The target is the peptidyl-prolyl cis-trans isomerase FKBP53 from Arabidopsis thaliana.

Target sequence: SQVRTYPNGLIVEELSMGKPNGKRADPGKTVSVRYIGKLQKNGKIFDSNIGKSPFKFRLGIGSVIKGWDVGVNGMRVGDKRKLTIPPSMGYGVKGAGGQIPPNSWLTFDVELINVQLEHHHHHH

Starting minibinder: PGYPFMIPLDGEDDSEPVAAFIKIIENADKDMLDQVRNNIDIYSGELTPESLERLRALVREKER

Predicted starting complex, target first:
């Protein structure tokens, strides 16, 4: 499997590949994912949508943590990746929501479920 | 479910998180509304009661 390591500590590992001709997650597209998020330090799950509706977001616009905007980019439907996310690309020095302490490194197992095309320009 | 949304918490009040939630709600379609509600609930302790009700009302309007 391929592993990409970035200078700031982000690691993107391809766990398994979907169909080679599957729809690709590109910036500007709305994507749906299944995931398990854990604190790296102790493996504690802080969030997951396994067994629930997929999580939907628009890729590449900063609506999700930076590690996701980078780590989901280029997935094709059915791909599974493990993301190791430094605090600077996660929730930083402040943490989040009571479940994520300050300066937390995170891991996510992410599966791309679907990709929607960006809406076309409206015409008058 | 909903932690991955980027909700800024660096400010002295809830103006930044409220603005972020409004953008998320404005860009959501109907099948995203459960995840938006969950995200609001995750961060509800960072919101004034007025802001919380405002955001929940916006979600209800979109669901209609």
């Amino acid at each position: 499997s391929q592993v990409r390591t970035y200078p700031n500590g982000l690691i993107v590992e391809e766990l398994s590949m979907g169909k080679p001709n599957g729809k690709r997650a590109d910036p500007g597209k709305t994507v749906s994912v299944r995931y398990i998020g854990k604190l790296q330090k102790n493996g504690k799950i802080f969030d997951s949508n396994i067994g629930k509706s997929p999580f939907k977001f628009r890729l590449g616009i900063g609506s999700v943590i930076k590690g996701w905007d980078v780590g989901v980019n280029g997935m094709r439907v059915g791909d599974k990746r493990k993301l190791t996310i430094p605090p600077s690309m996660g929730y930083g020095v402040k943490g989040a929501g009571g479940q994520i302490p300050p300066n937390s490194w995170l891991t996510f197992d992410v599966e791309l479920i679907n990709v929607q095309l960006e809406h076309h320009h409206h015409h008058h | 479910p909903g932690y991955p949304f980027m909700i800024p918490l660096d400010g002295e009040d809830d103006s930044e998180p409220v603005a972020a939630f409004i953008k998320i709600i404005e860009n959501a379609d109907k099948d995203m509304l459960d995840q938006v509600r969950n995200n609001i609930d995750i961060y509800s302790g960072e919101l004034t009661p007025e802001s919380l009700e405002r955001l929940r009302a916006l979600v209800r309007e979109k669901e209609r």

Every structure and binding effect described here was computed, not measured.

The first round tried M6D, which was predicted to be tolerated. The binder's Met6, a loop residue, had rested against the target's Val64 and shared a backbone hydrogen bond with Ser63. Aspartate can offer the same backbone, but the variant could not be placed reliably, so its contacts were unknown. The starting design remained the reference, the best so far.

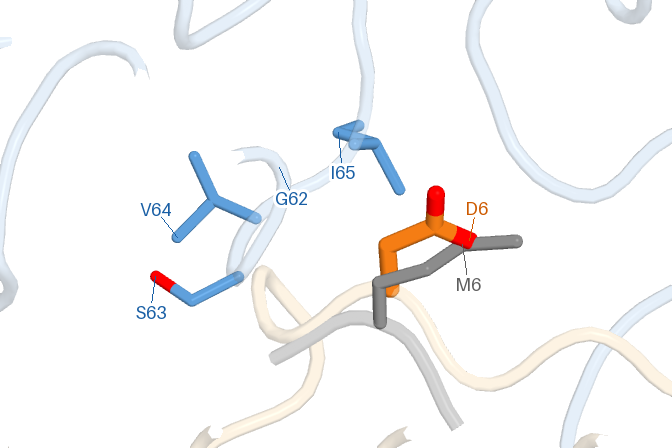
M6D beside the target's Ser63, Val64 and Ile65, with the old side chain gray, the new one orange and target residues blue. Here and below, any dashes link polar atoms that lie close in one sampled model; a bond that most other predictions lack is treated as absent in the text.

Q35K ranked lower. In the binder's second helix, Gln35 had lain against the target's Phe55 and Lys56 and hydrogen bonded to the Lys56 backbone. The variant's pose was uncertain, but a new positive charge beside a target lysine may have been unwelcome.

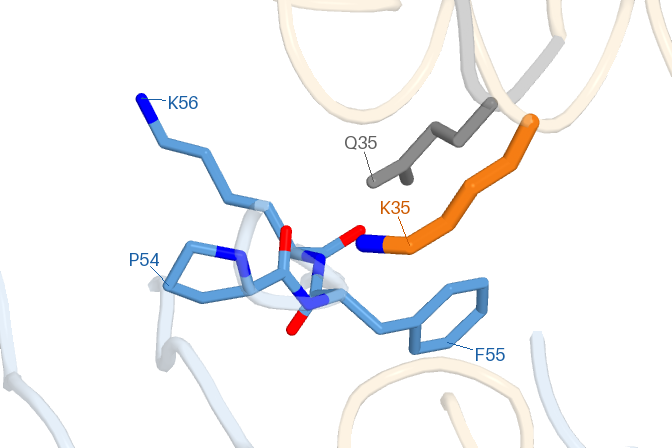
Q35K laid onto the earlier pose, with the target's Phe55 and Lys56.

Next came D29E, and the predicted effect was negative. The binder's loop residue Asp29 had formed a salt bridge with the target's Lys56. Glutamate keeps the charge but is a carbon longer, so reach may matter here, although no dependable pose emerged to show it.

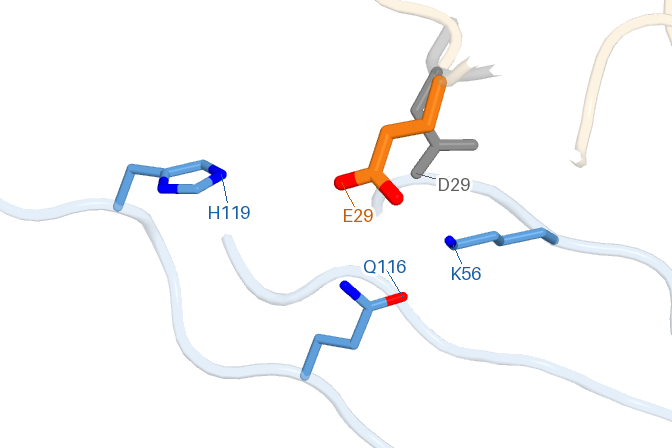
D29E overlaid on the earlier pose near the target's Lys56.

D31Y was predicted to diminish binding. Asp31, in the binder's second helix, had also paired with the target's Lys56. A neutral tyrosine cannot make that salt bridge, a plausible reason for the decline, though the variant's placement was unclear.

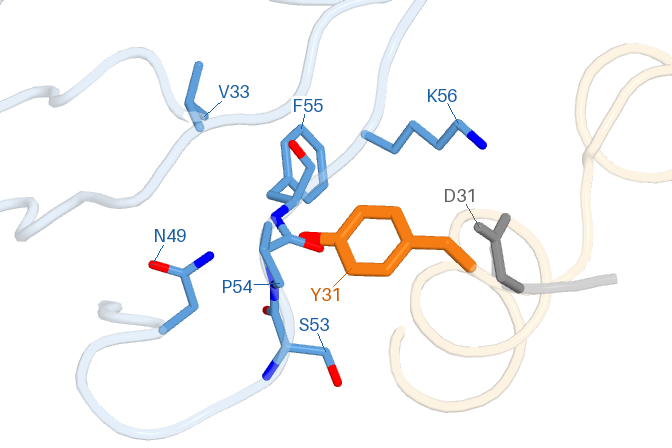
D31Y superimposed on the earlier pose, by the target's Pro54, Phe55 and Lys56.

Round five combined F5Y/M6D/E16A and ranked higher. Like the phenylalanine before it, the binder's Tyr5 leaned on the target's Phe55, but it also touched Ser63, and its backbone hydrogen bonded to Tyr91. The binder's Asp6 kept the links to Ser63 and Val64 and added Ile65. Position 16, in the first helix, had no lasting target contact in either form. Some contacts disappeared, including that between the binder's Tyr43 and the target's Ala96.

Since M6D alone had changed little, the gain may have involved the other edits or the combination. All three were carried forward as the new reference.

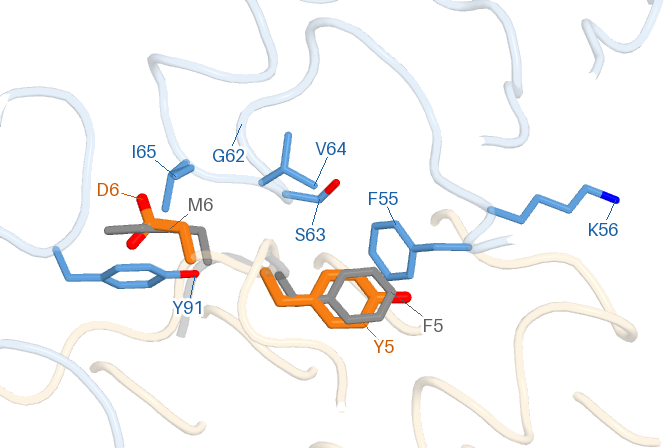
F5Y/M6D with the target's Phe55, Ser63, Val64, Ile65 and Tyr91.

Y3W was predicted to be severely damaging. The binder's loop residue Tyr3 had nestled against the target's Phe46, Asp47 and Ile100, with its backbone hydrogen bonded to Asp47 and Tyr91. The variant had no trustworthy pose. Tryptophan is also aromatic, but this site may depend on tyrosine's particular shape.

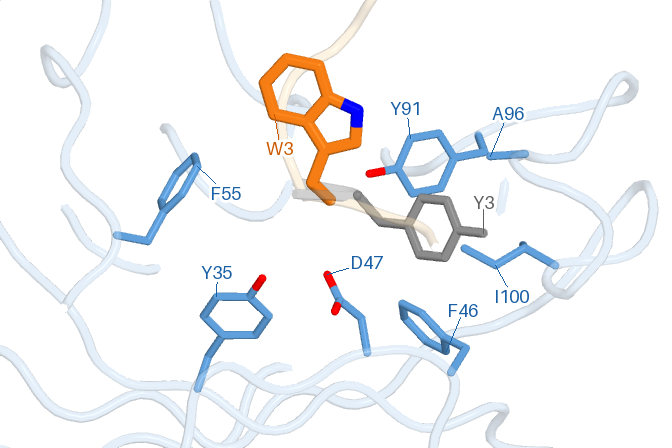
Y3W among the target's Phe46, Asp47, Tyr91 and Ile100.

With P1M/V36I/I40L, the design was far less likely to bind, by the model. The binder's Pro1 had touched the target's Asp47, while Val36 and Ile40 in its second helix had no regular target contact. Losing proline's rigid ring could have loosened the chain's tip, but the pose was unresolved and no single edit could be blamed.

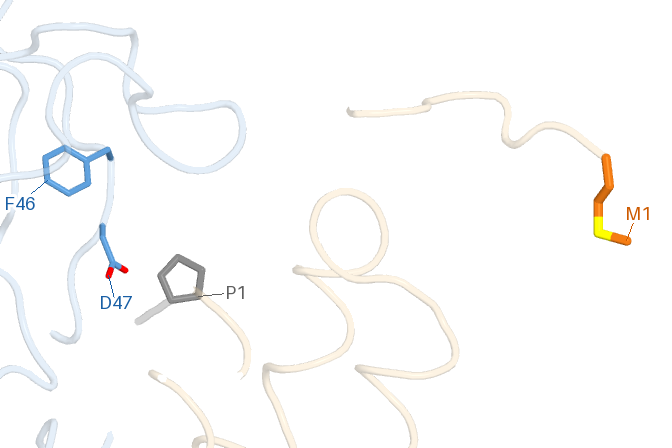
P1M laid onto the earlier pose next to the target's Phe46 and Asp47.

D6M/K23S/Q35L ranked lower. The binder's restored Met6 kept the aspartate's contacts and also reached the target's Tyr91. In the first helix, Ser23 only grazed the target's Ile61, whose backbone had been hydrogen bonded to Lys23. The binder's Leu35 still met the target's Phe55 but had no amide for the bond to the Lys56 backbone. The lost polar links may have outweighed the added hydrophobic contact.

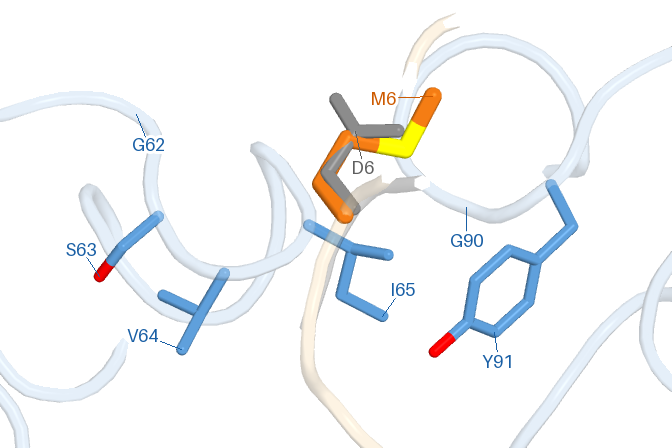
D6M alongside the target's Ser63, Val64, Ile65 and Tyr91.

For P1K/Y3W/Q35Y, the predicted effect was strongly negative. The edits replaced binder residues that had met the target at Asp47, Phe46, Ile100, Phe55 and Lys56, and the variant's position was left in doubt. Y3W had done comparable harm alone, so this round said little about the other two edits.

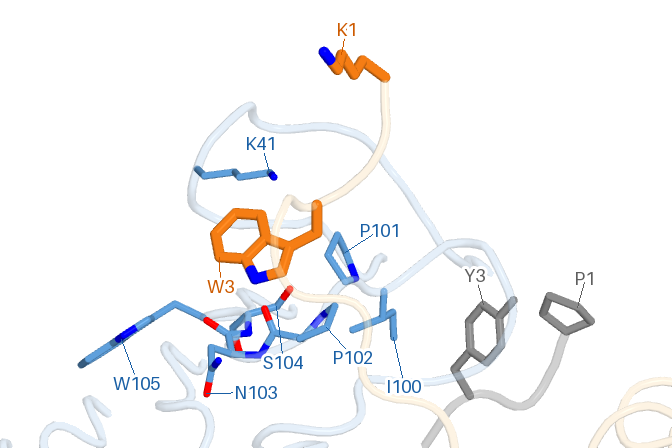
P1K/Y3W overlaid on the earlier pose, with the target's Ile100, Pro101 and Trp105.

P4L was predicted to be damaging. The binder's Pro4 had sat among the target's aromatic Tyr35, Phe55 and Trp68, sharing a backbone hydrogen bond with Ile65. No reliable pose was found for leucine. It is hydrophobic too, but proline's compact ring and restrained backbone probably suited this pocket better.

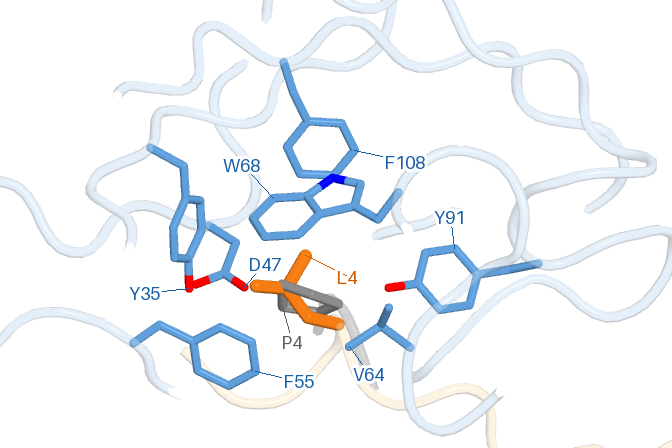
P4L amid the target's Tyr35, Phe55 and Trp68.

Round eleven tested N39A, which was predicted to boost binding greatly. Neither asparagine nor alanine at this position in the binder's second helix held a steady target contact. Elsewhere, the binder's Pro1 gained the target's Tyr35 and Asn49, and Tyr3 settled against Tyr91. The binder's Tyr5 lost its backbone bond to Tyr91, while Lys23 and Asn27 let go of the target's Ile61.

Alanine favors helices much more than asparagine does, so the benefit may have come indirectly, through a steadier fold. This design became the reference.

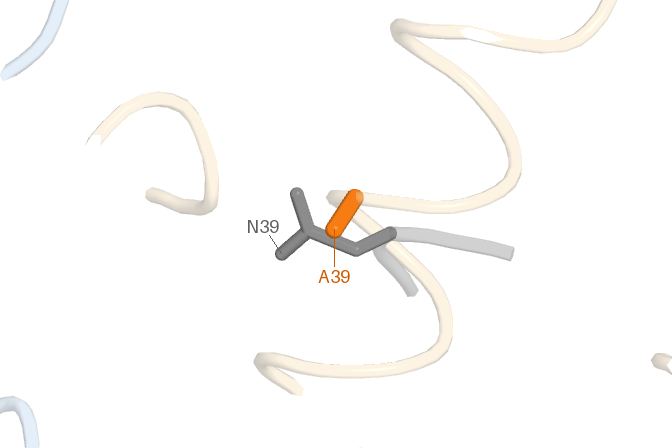
N39A, with no target residue close enough to be drawn.

G2A/Y5E/D31A ranked far lower. The binder's Gly2 had made a backbone hydrogen bond to the target's Asp47, Tyr5 had rested on Phe55, and Asp31 had paired with Lys56. The edits restricted a flexible backbone, swapped a ring for an acid and removed a salt-bridging charge. Any of these could have mattered, and the pose was too uncertain to help.

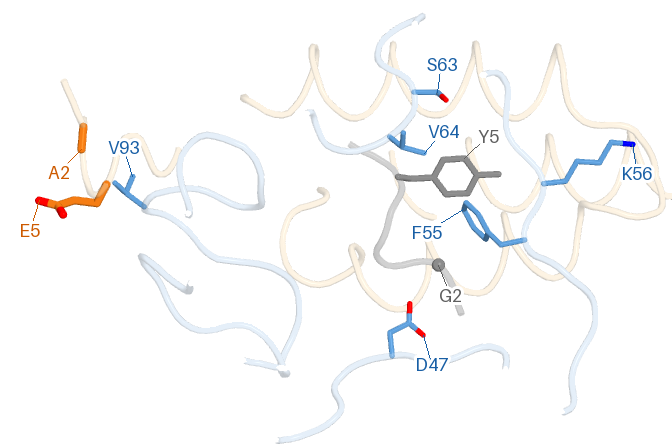
G2A/Y5E superimposed on the earlier pose, near the target's Asp47 and Phe55.

I40L was predicted to be tolerated, and the reference stood. Both similarly sized hydrophobic residues lacked a lasting target contact from the binder's second helix. This suggested that I40L had not driven the decline in round seven, though the background had since changed.

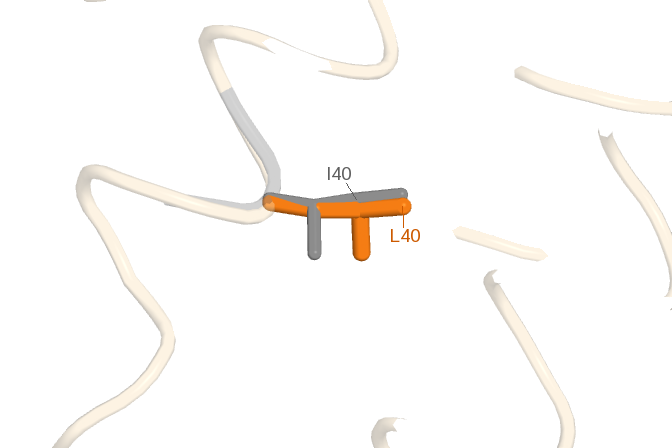
I40L, with no target residue near enough to appear.

N38S ranked about level with the reference and was not kept. This position in the binder's second helix had no persistent target contact before or after. The binder's Tyr3 gained contact and a hydrogen bond with the target's Gly97, while Pro1 lost the target's Tyr35, shifts that may have offset each other.

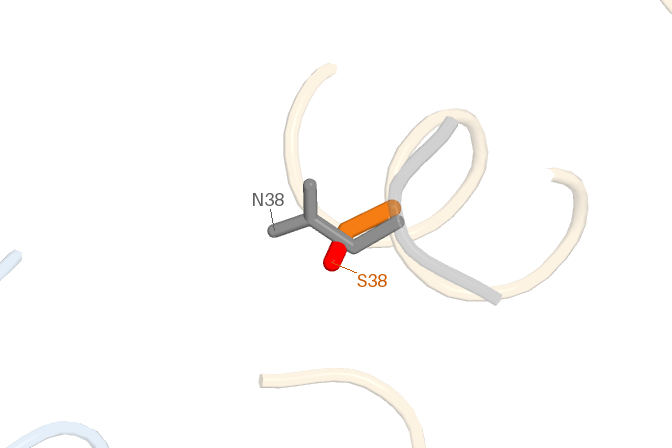
N38S, shown without target residues because none lies close enough.

Y3M/Q35W/I42H was predicted to diminish binding sharply. The binder's Met3 retained the backbone bonds and the contacts with the target's Phe46, Asp47 and Ile100. However, it no longer lay against Tyr91, Ala96 or Gln99, and tyrosine's hydrogen bond to the Gln99 backbone was gone. The binder's Trp35 touched the target's Asn49 and Phe55 but dropped the bond to Lys56. His42, like Ile42, merely brushed the target.

The binder's Pro1 and Gly2 also lost contacts, and new ones from residues 23, 24 and 27 apparently did not compensate. The edits could not be separated, but the result suggested that backbone bonds at position 3 were not enough.

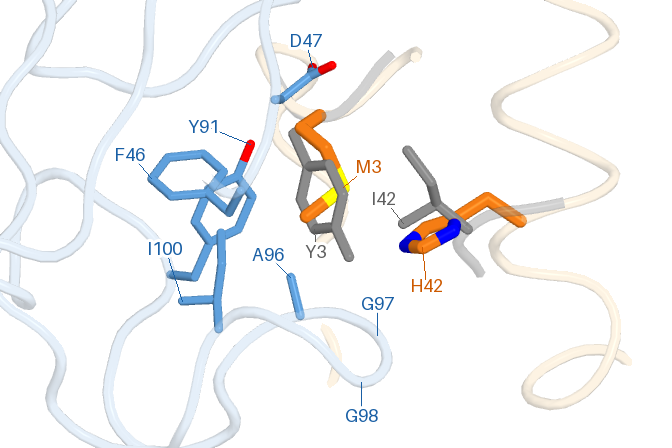
Y3M/I42H with the target's Phe46, Asp47, Tyr91, Ala96, Gly97 and Ile100.

Y3T/Y5W/D31W left the design much less likely to bind, by the model. It shrank the binder's well-connected Tyr3, enlarged the ring facing the target's Phe55 and removed an acid partner of Lys56. Each was a plausible cost, but the variant had no convincing pose.

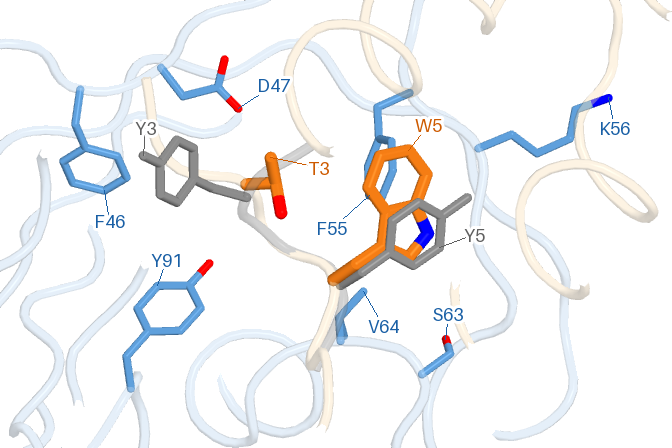
Y3T/Y5W near the target's Phe46, Asp47, Phe55 and Tyr91.

G2W had a strongly negative predicted effect. The binder's Gly2 had bonded to the target's Asp47 through its backbone. The variant's placement was doubtful, but this loop may need glycine's flexibility or lack room for a side chain, which would also fit the earlier decline involving G2A.

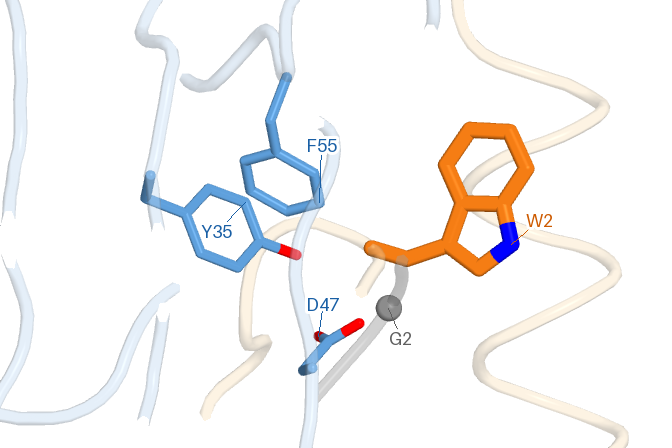
G2W laid onto the earlier pose, by the target's Tyr35, Asp47 and Phe55.

The best design overall came from round eleven and carried F5Y/M6D/E16A/N39A. It ranked far higher than the start, with a confidently predicted interface.

Final sequence: PGYPYDIPLDGEDDSAPVAAFIKIIENADKDMLDQVRNAIDIYSGELTPESLERLRALVREKER

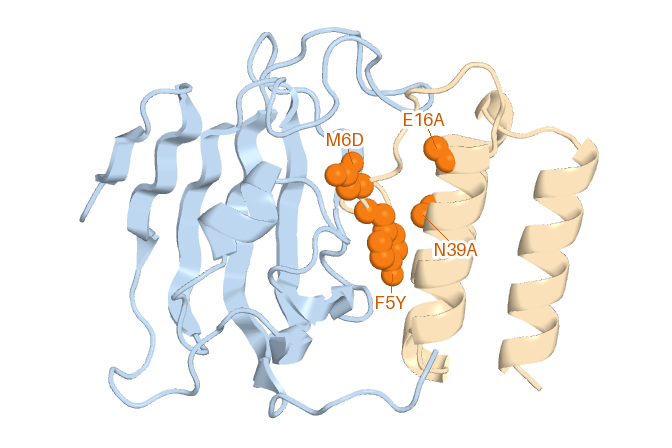
The whole final complex, with the target pale blue, the binder pale orange and side chains that differ from the start as orange spheres.

For this target, the predictions favor an N-terminal binder loop with Gly2 bonded to the target's Asp47, Tyr3 spanning Phe46, Tyr91, Gln99 and Ile100, and Pro4 tucked against Tyr35, Phe55 and Trp68. Every design that replaced one of these three binder residues ranked lower, as did those replacing Pro1, though it was never edited alone. Binder position 5 did well with an aromatic ring against the target's Phe55, tyrosine in the best design. Position 6 accepted methionine or aspartate, with its backbone bonded to the target's Ser63.

Around the target's Lys56, the predictions favor the binder's Asp29 and Asp31 for salt bridges and Gln35 for a hydrogen bond to the backbone. Away from direct contact, they favor alanine at binder position 39 and tolerate modest swaps at 38 and 40. They argue against tryptophan at 2 or 3, leucine at 4, a longer acid at 29, loss of the acid at 31 and a positive charge at 35.